# Mutating a nanobody against a Neisseriaceae DNA-binding protein

The target, a DNA-binding protein from the Neisseriaceae: MKNKNMKKHITDLRNALYNHDLTVASEEDSPAFPAMWTLSHPYFTLPMTIAFYNVNDISVIPLHESFGCYLMEQPEISLYFTKTNRHSWQRDLTVFIKTLMQYIHSTEAKRDKVVRKDI

The starting binder, a 125-residue nanobody: EVQLVESGGGLVEAGGSLRLSCVASGLIKRLALMAWFRQVPGQEREFVSHIIWFKGFTYYADSVKGRFTISRDNAKNAMYLQMNELKPDDTAVYYCAASTLIPSGSTSPEYYEFWGQGTQVTVSS

Predicted structure:
Amino acid sequence: MKNKNMKKHITDLRNALYNHDLTVASEEDSPAFPAMWTLSHPYFTLPMTIAFYNVNDISVIPLHESFGCYLMEQPEISLYFTKTNRHSWQRDLTVFIKTLMQYIHSTEAKRDKVVRKDI
Amino acid sequence: EVQLVESGGGLVEAGGSLRLSCVASGLIKRLALMAWFRQVPGQEREFVSHIIWFKGFTYYADSVKGRFTISRDNAKNAMYLQMNELKPDDTAVYYCAASTLIPSGSTSPEYYEFWGQGTQVTVSS
């Protein structure tokens, strides 16, 4: 696995996910595509895949200097970091996690219409 | 599966303008990248422009930068290519393409999962 030595901002993302019980269960990358993270959660079994991309020029900028990412299952749930927006990073990360958790809970509620929980 | 349908091609005089449309349908919720390519018979498909679907970030080939504008309308699930200051060298079949991934370091057609059937653009001198 390449790119395990990620920049502070990618580490911030991983830690923020972990603080909401979302762990990176597998990582995938290739010369043609940026890293992809398959997430797992102890209770939620819905598919959750974060895909990464280069923000300013998909042909040039290394992932660790700037990046974007999105939930493959709903790409509107997305986050990016560049030098231009670095002062809002912590807020943007917080909003991303909040939006992701809202999506997870909403999707789980829809799936529960088929399988009822007693508690 | 995703279906892409282009429209808006035709014959136009050099210096003129044309607007291409691409409407996406099917399992489009996961689309992340949409692009325009063009092809002249006997040549490989050439990258024209792309748009990151959920953020509106755009990128253009040098040959069309400043003349062409890519845009989207998420309500209609449509992508557009406004082509201004057209030249005879812009004559080609234009293809809409889409992917659930955003390829790193490549504007190559092999990284796109879904393709339209193409629309002919002919620029007369």
């Amino acid at each position: 696995m390449k790119n395990k030595n990620m920049k502070k901002h990618i580490t911030d993302l991983r830690n923020a996910l972990y603080n909401h019980d979302l762990t990176v269960a597998s990582e995938e990358d290739s010369p043609a595509f940026p890293a992809m993270w398959t997430l797992s959660h102890p209770y939620f079994t819905l598919p959750m895949t974060i895909a990464f991309y280069n923000v300013n020029d998909i042909s040039v900028i290394p992932l660790h200097e700037s990046f974007g990412c999105y939930l493959m299952e709903q790409p509107e749930i997305s986050l990016y970091f560049t030098k231009t927006n670095r002062h809002s990073w912590q807020r943007d990360l917080t909003v991303f996690i909040k939006t992701l958790m809202q999506y997870i809970h909403s999707t789980e509620a829809k799936r529960d219409k088929v399988v009822r929980k007693d508690i | 599966e995703v279906q892409l349908v282009e429209s808006g091609g035709g014959l136009v005089e050099a210096g003129g303008s044309l607007r291409l449309s691409c409407v996406a349908s099917g399992l489009i919720k996961r689309l992340a990248l949409m692009a325009w390519f063009r092809q002249v018979p006997g040549q490989e498909r050439e990258f024209v422009s792309h748009i990151i679907w959920f953020k509106g970030f755009t990128y253009y080939a040098d040959s069309v930068k400043g003349r062409f504008t890519i845009s989207r309308d998420n309500a209609k699930n449509a992508m557009y290519l406004q082509m201004n200051e057209l030249k005879p060298d812009d004559t080609a079949v234009y293809y809409c393409a889409a992917s659930t991934l955003i390829p790193s370091g490549s504007t190559s057609p092999e990284y796109y999962e879904f393709w339209g059937q193409g629309t002919q653009v002919t620029v007369s001198s």

The site on the target comprises strand residues F52, Y53, Y70, S78 and Y80, the loop from N54 to P62, and loop residues M72, E73, P75 and E76. Aromatic and aliphatic side chains make up much of it. All structures and effects of mutations here are inferred by computation, not measured.

Numbering is sequential along each chain, with no antibody scheme. Mutations always refer to the binder. Each round starts from the baseline, the best design so far, and its mutations are kept only if they improve on it.

## Round 1: F54Y and S104Y

Relative to the baseline, F54Y with S104Y is predicted to make a much poorer binder. In the baseline, CDR2 residue F54 lies against target Y53, Y70, P75 and S78, while S104 in CDR3 hydrogen-bonds to target N54 and the backbone of target A32. The variant cannot be placed reliably, so either the added hydroxyl at 54 or the bulk at 104 could be responsible.

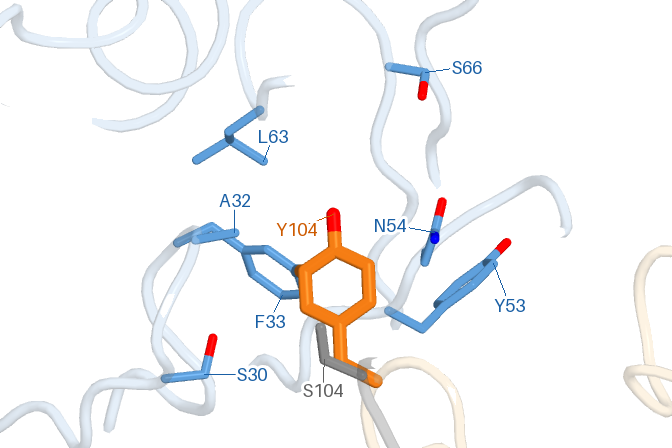
S104Y near target A32, F33 and N54, with the old side chain gray, the new one orange and target residues blue. These views use one predicted model apiece and draw its polar contacts as dashes; the discussion ignores those that don't recur across predictions.

## Round 2: L31I and S104Q

If L31I with S104Q is tested, it should come out ahead of the baseline. In CDR1, isoleucine only grazes target P75, as leucine does. Q104 gives up the serine's hydrogen bonds and rests against target A32 and P34. Its longer side chain may fit better, although the two effects cannot be separated. Both mutations enter the baseline.

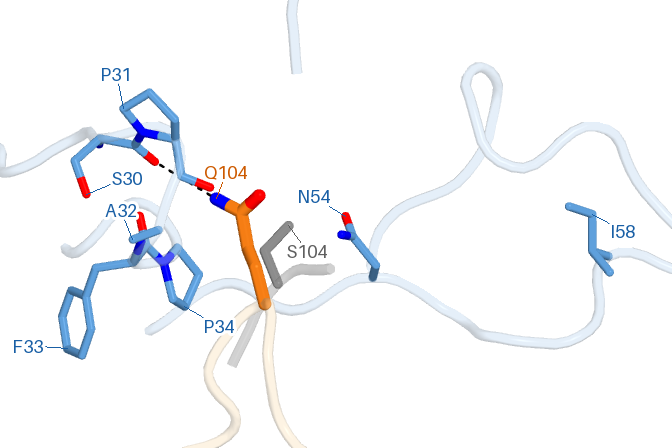
S104Q beside target A32, F33, P34 and N54.

## Round 3: R30K and Q104S

It would seem that R30K with Q104S leaves predicted affinity lower. R30 in CDR1 hydrogen-bonds to the backbone of target M72; lysine keeps the charge but only brushes M72 and its neighbors. The restored serine makes faint contacts in place of glutamine's packing. Either loss could matter.

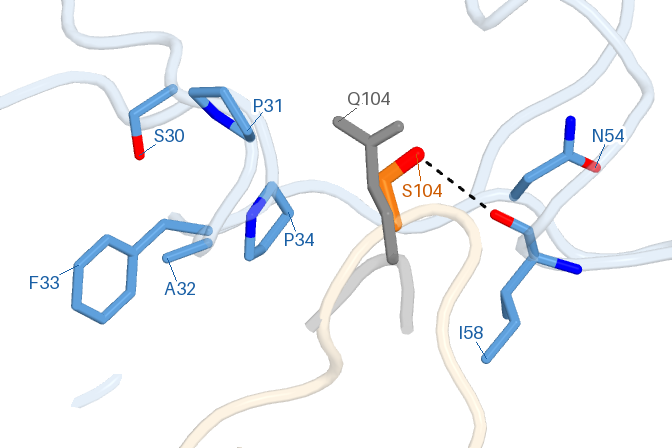
Q104S among target P31, A32, F33, P34 and I58.

## Round 4: F54A and Q104H

Modelled binding is evaluated for F54A with Q104H, and the pair hurts it badly. Alanine removes the ring that lies against target Y53 and Y70, and histidine replaces a flexible amide with a rigid ring. No dependable pose emerges, but lost aromatic packing is a plausible cause.

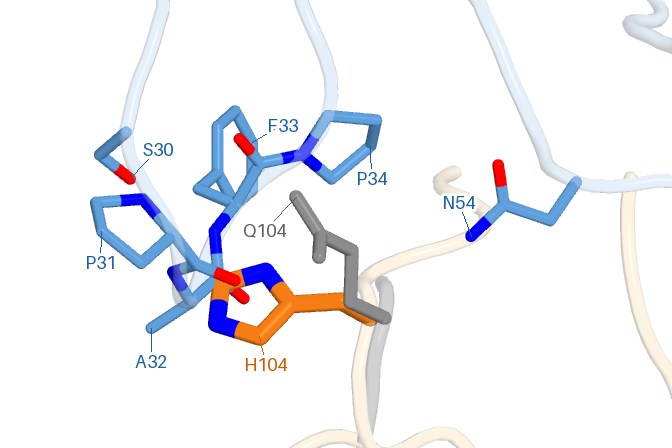
Q104H laid onto the baseline pose, near target A32, F33 and P34.

## Round 5: I52E and P103S

Bearing I52E and P103S, the binder is expected to bind much less strongly. I52 in CDR2 sits against target Y53, where a carboxylate might be costly to strip of water. P103 scarcely reaches target A32, but proline restricts the backbone and may shape CDR3. The variant's pose is too uncertain to test either idea.

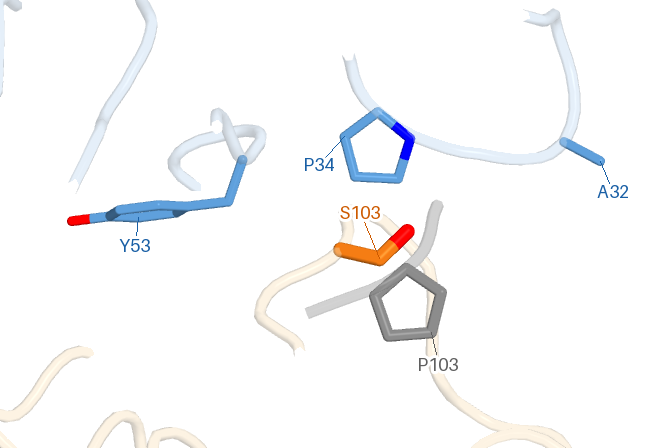
P103S laid onto the baseline pose, near target A32, P34 and Y53.

## Round 6: R30S and I52V

Relative to the baseline, R30S with I52V makes a far poorer binder in the prediction. Serine loses the hydrogen bond to target M72, leaving slight contact with M72 and P75. Valine still meets target Y53, with one carbon fewer. The missing bond is the more visible change, but thinner packing may contribute.

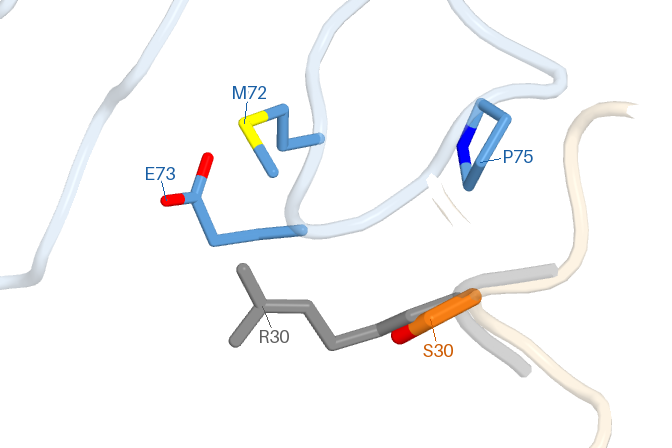
R30S beside target M72, E73 and P75.

## Round 7: T58D and G105Y

If T58D with G105Y is tested, it should come out about level with the baseline. Neither threonine nor aspartate at CDR2 position 58 holds a target contact. Tyrosine at CDR3 position 105 just reaches target P31 and A32, and the backbone hydrogen bond from binder T100 to target Y70 disappears. These positions appear peripheral, and the baseline stands.

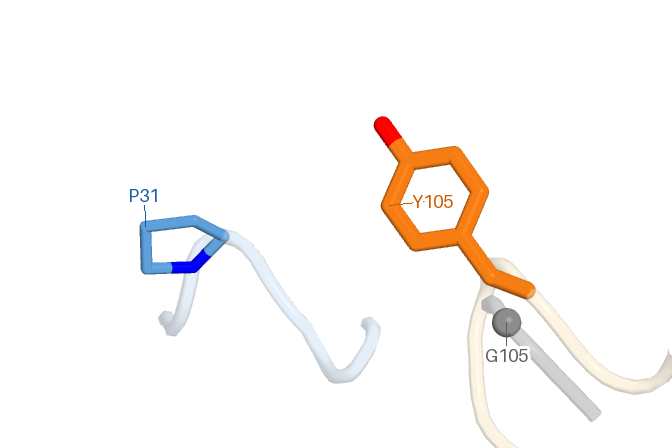
G105Y near target P31.

## Round 8: I31V and F57H

It would seem that I31V with F57H leaves computed affinity far lower. Position 31 skims target P75 as before. In CDR2, F57 nestles against target V55 and Y80, whereas the smaller, more polar histidine only grazes V55. Binder T100 also loses its bond to target Y70. The contacts suggest position 57 as the likelier cause.

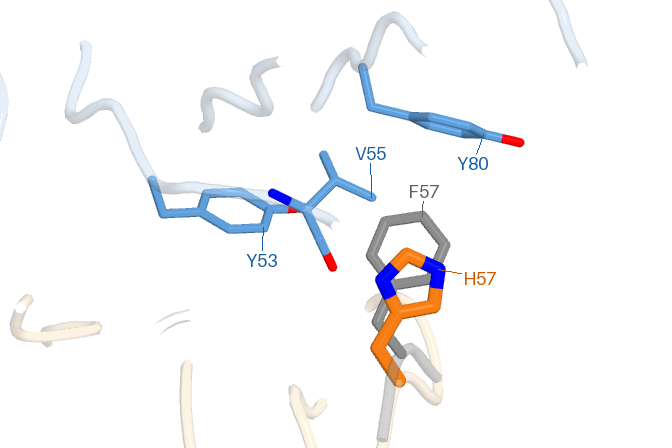
F57H with target Y53, V55 and Y80.

## Round 9: K29R and F54L

Modelled binding is evaluated for K29R with F54L, and it suffers greatly. K29 in CDR1 has only marginal contact with target P75 and E76. Leucine keeps position 54 hydrophobic but lacks a flat ring to lay against the target's tyrosines. That may be the problem, although there is no trustworthy pose to confirm it.

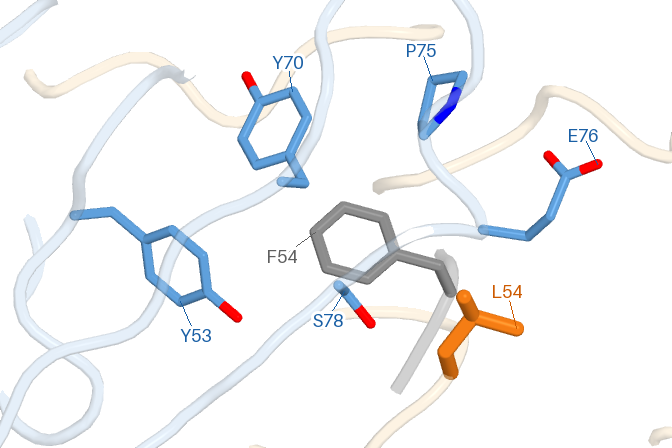
F54L among target Y53, Y70, P75, E76 and S78.

## Round 10: A32G and I102V

Bearing A32G and I102V, the binder is predicted to bind much more weakly. Binder A32 in CDR1 touches target Y70, while I102 in CDR3 contacts target Y53 and Y70 and hydrogen-bonds to Y70 through its own backbone. Each mutation removes one carbon, and glycine adds flexibility. No clear pose results, suggesting that the fit around this tyrosine leaves little margin.

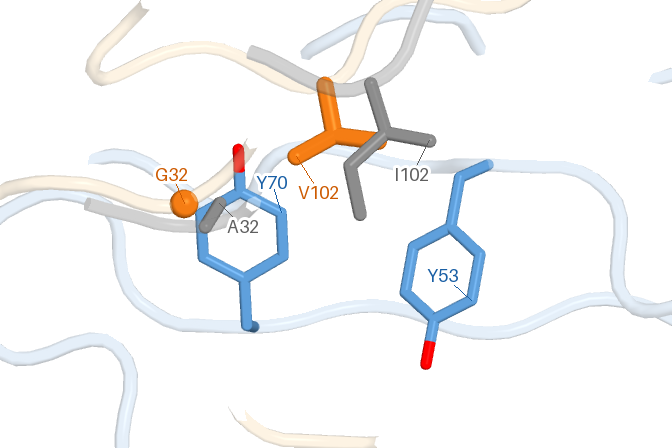
I102V and A32G beside target Y53 and Y70.

## Round 11: F57Y and I102L

Relative to the baseline, F57Y with I102L is expected to make a much poorer binder. Tyrosine adds a hydroxyl to the ring facing target V55 and Y80, and leucine moves the branch point of the side chain facing target Y53 and Y70. The variant's placement is uncertain, but conservative changes can evidently be costly where shapes fit closely.

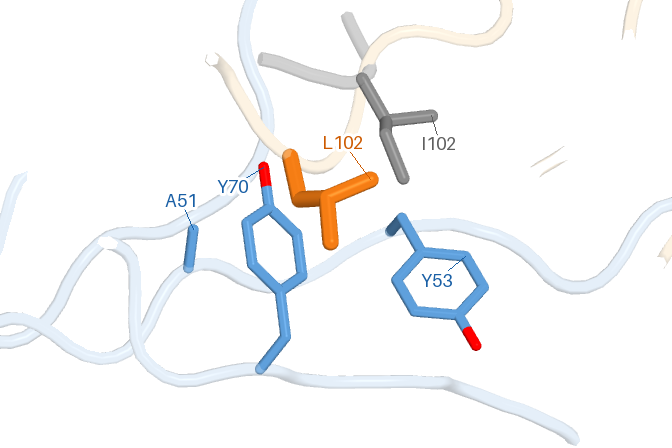
I102L laid onto the baseline pose, near target A51, Y53 and Y70.

## Round 12: R30P and L101V

If R30P with L101V is tested, it should come out behind the baseline. Proline settles against target P75 but cannot make arginine's hydrogen bond to target M72. In CDR3, L101 lies against target F33 and M72, whereas valine only brushes target Y70 and M72. Binder T100 loses its bond to Y70 too. The new proline contact apparently fails to offset these losses.

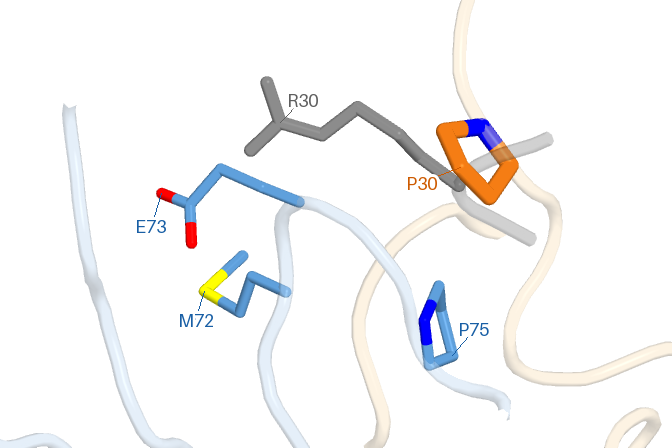
R30P beside target M72, E73 and P75.

## Round 13: I28T and Q104S

It would seem that I28T with Q104S leaves predicted affinity lower. Position 28 in CDR1 has no lasting target contact with either residue. S104 regains its backbone hydrogen bond with target A32 but loses glutamine's packing. Together with rounds 2 and 3, this suggests a preference for glutamine over serine, although a second mutation is present each time.

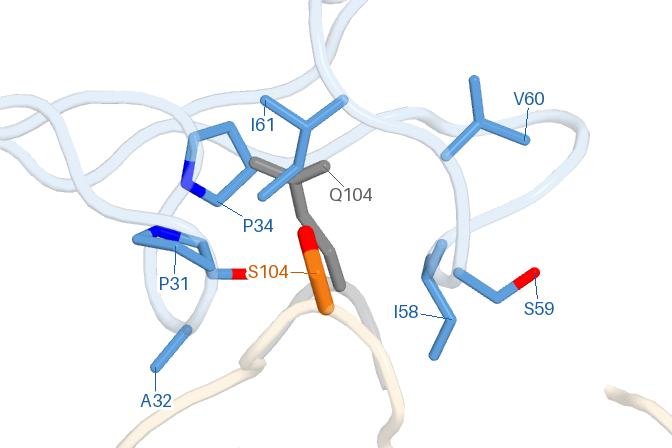
Q104S with target P31, A32, P34 and I58.

## Round 14: H50A and L101F

Modelled binding is evaluated for H50A with L101F, and the pair helps it. H50 in CDR2 has no stable target contact, and alanine just reaches target I58. F101 only skims target Y70 and M72, giving up leucine's packing on target F33 and M72, and binder T100 loses its bond to Y70.

The gain appears elsewhere: binder Y59 now rests on target V55 and hydrogen-bonds to its backbone. Removing the histidine may let the target loop approach CDR2, but neither mutation is tested alone. Both enter the baseline.

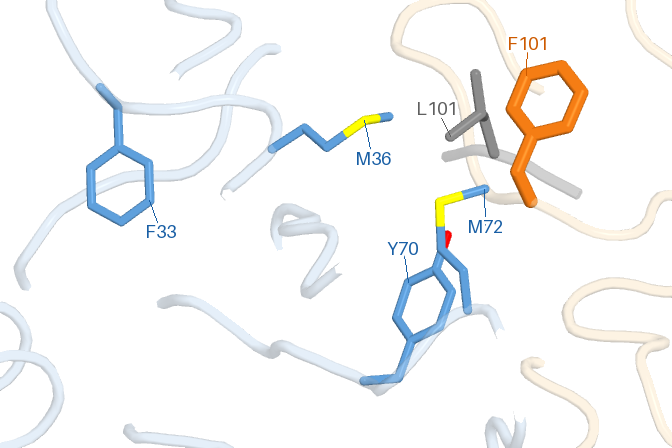
L101F with target F33, M36, Y70 and M72.

## Round 15: L33W and S106W

Bearing L33W and S106W, the binder is expected to bind far less strongly. In the new baseline, L33 in CDR1 lightly touches target I58, and S106 in CDR3 sits against it. Two large indole rings could crowd this residue, though the variant gives no reliable pose in which to see a clash.

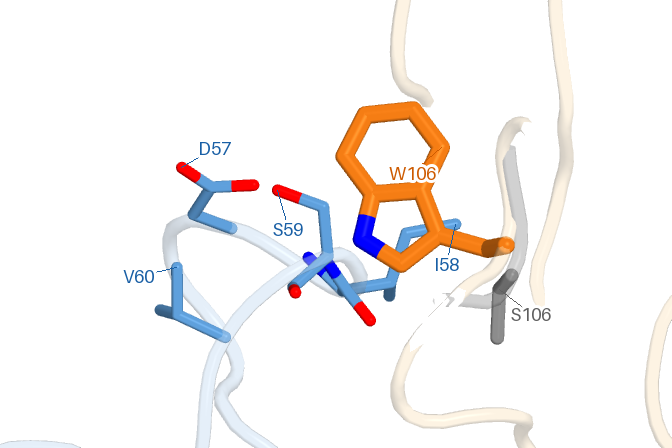
S106W laid onto the baseline pose, near target D57, I58, S59 and V60.

## Round 16: F57L and Y59R

Relative to the baseline, F57L with Y59R is predicted to make a far poorer binder. F57 contacts target Y53, V55 and Y80; leucine keeps only V55. Y59 lies along target V55 to I58, whereas arginine shifts to target I58 and S59 and loses the hydrogen bond. New packing of binder A32 on target P75 and binder I52 on target I58 does not appear to compensate.

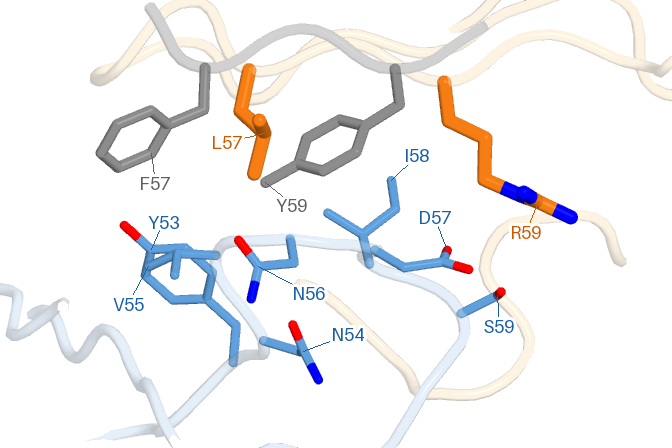
Y59R and F57L along target Y53 to S59.

## Round 17: F57I and Q104E

If F57I with Q104E is tested, it should come out far behind the baseline. Isoleucine removes the ring at 57. Q104 now lies against target I61, so glutamate would bring a negative charge to a nonpolar neighbor. Either could be harmful, and the new contacts cannot be established.

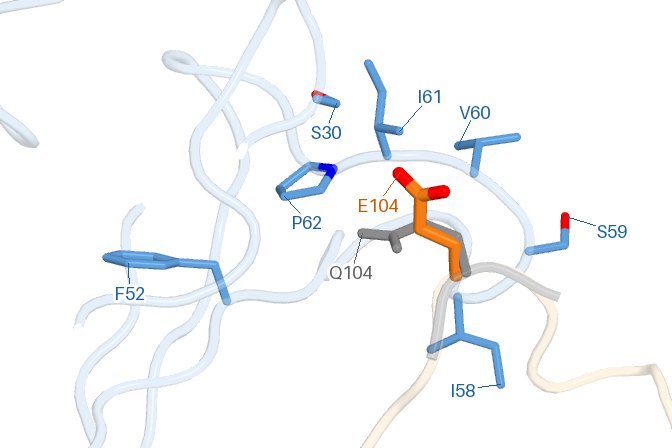
Q104E laid onto the baseline pose, near target I58, V60, I61 and P62.

## Round 18: F57S and Y59I

It would seem that F57S with Y59I leaves computed affinity much lower. Serine holds no target contact, and isoleucine keeps only target I58, without the hydrogen bond to V55. Binder I52 gains packing on target I58, while binder F101 and Q104 gain packing and a backbone hydrogen bond, respectively, with target A32. These seem a poor exchange for two aromatic side chains.

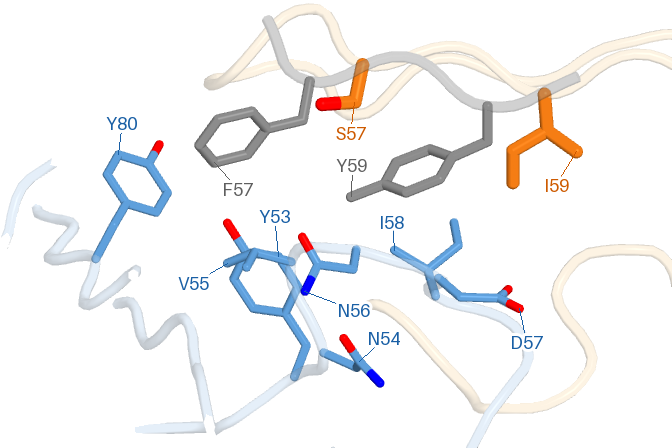
Y59I and F57S with target Y53, V55, I58 and Y80.

## The resulting design

The best design is the round 14 variant: EVQLVESGGGLVEAGGSLRLSCVASGLIKRIALMAWFRQVPGQEREFVSAIIWFKGFTYYADSVKGRFTISRDNAKNAMYLQMNELKPDDTAVYYCAASTFIPQGSTSPEYYEFWGQGTQVTVSS

It carries L31I, H50A, L101F and S104Q. Its predicted binding is far better than that of the starting nanobody, and its modelled interface is moderately confident.

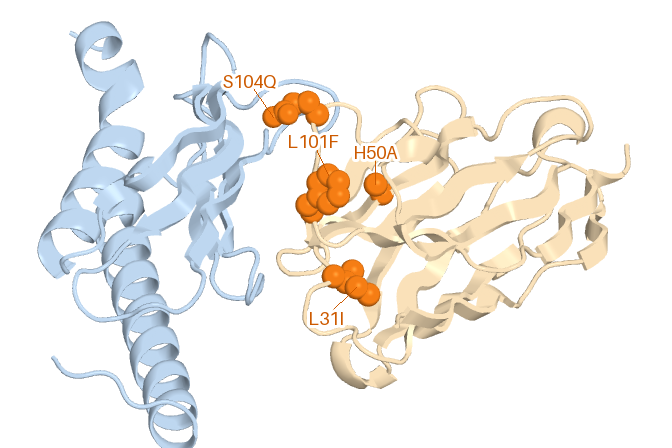
The final complex, with the target pale blue, the binder pale orange and side chains that differ from the start as orange spheres.

## What this target wants from a binder

The predictions favor a closely fitted hydrophobic surface over the target's Y53, Y70 and Y80. Binder F54 and F57 supply the rings, I52 and I102 the branched aliphatic side chains, and A32 a small contact with Y70, while K55 lies against Y80. Every variant that replaces F54 or F57 fares much worse, even with tyrosine, although all mutations come in pairs and individual contributions remain inferences.

Around this core, the predictions favor arginine at binder position 30 and tyrosine at 59, which hydrogen-bond to the backbone of target M72 and V55. They also favor glutamine at 104, paired with I31, and alanine at 50, paired with F101. Binder positions 58 and 105 appear more tolerant.

The changes they disfavor are shrinking or reshaping the core side chains, placing acidic residues against nonpolar target surface, and crowding target I58 with large rings.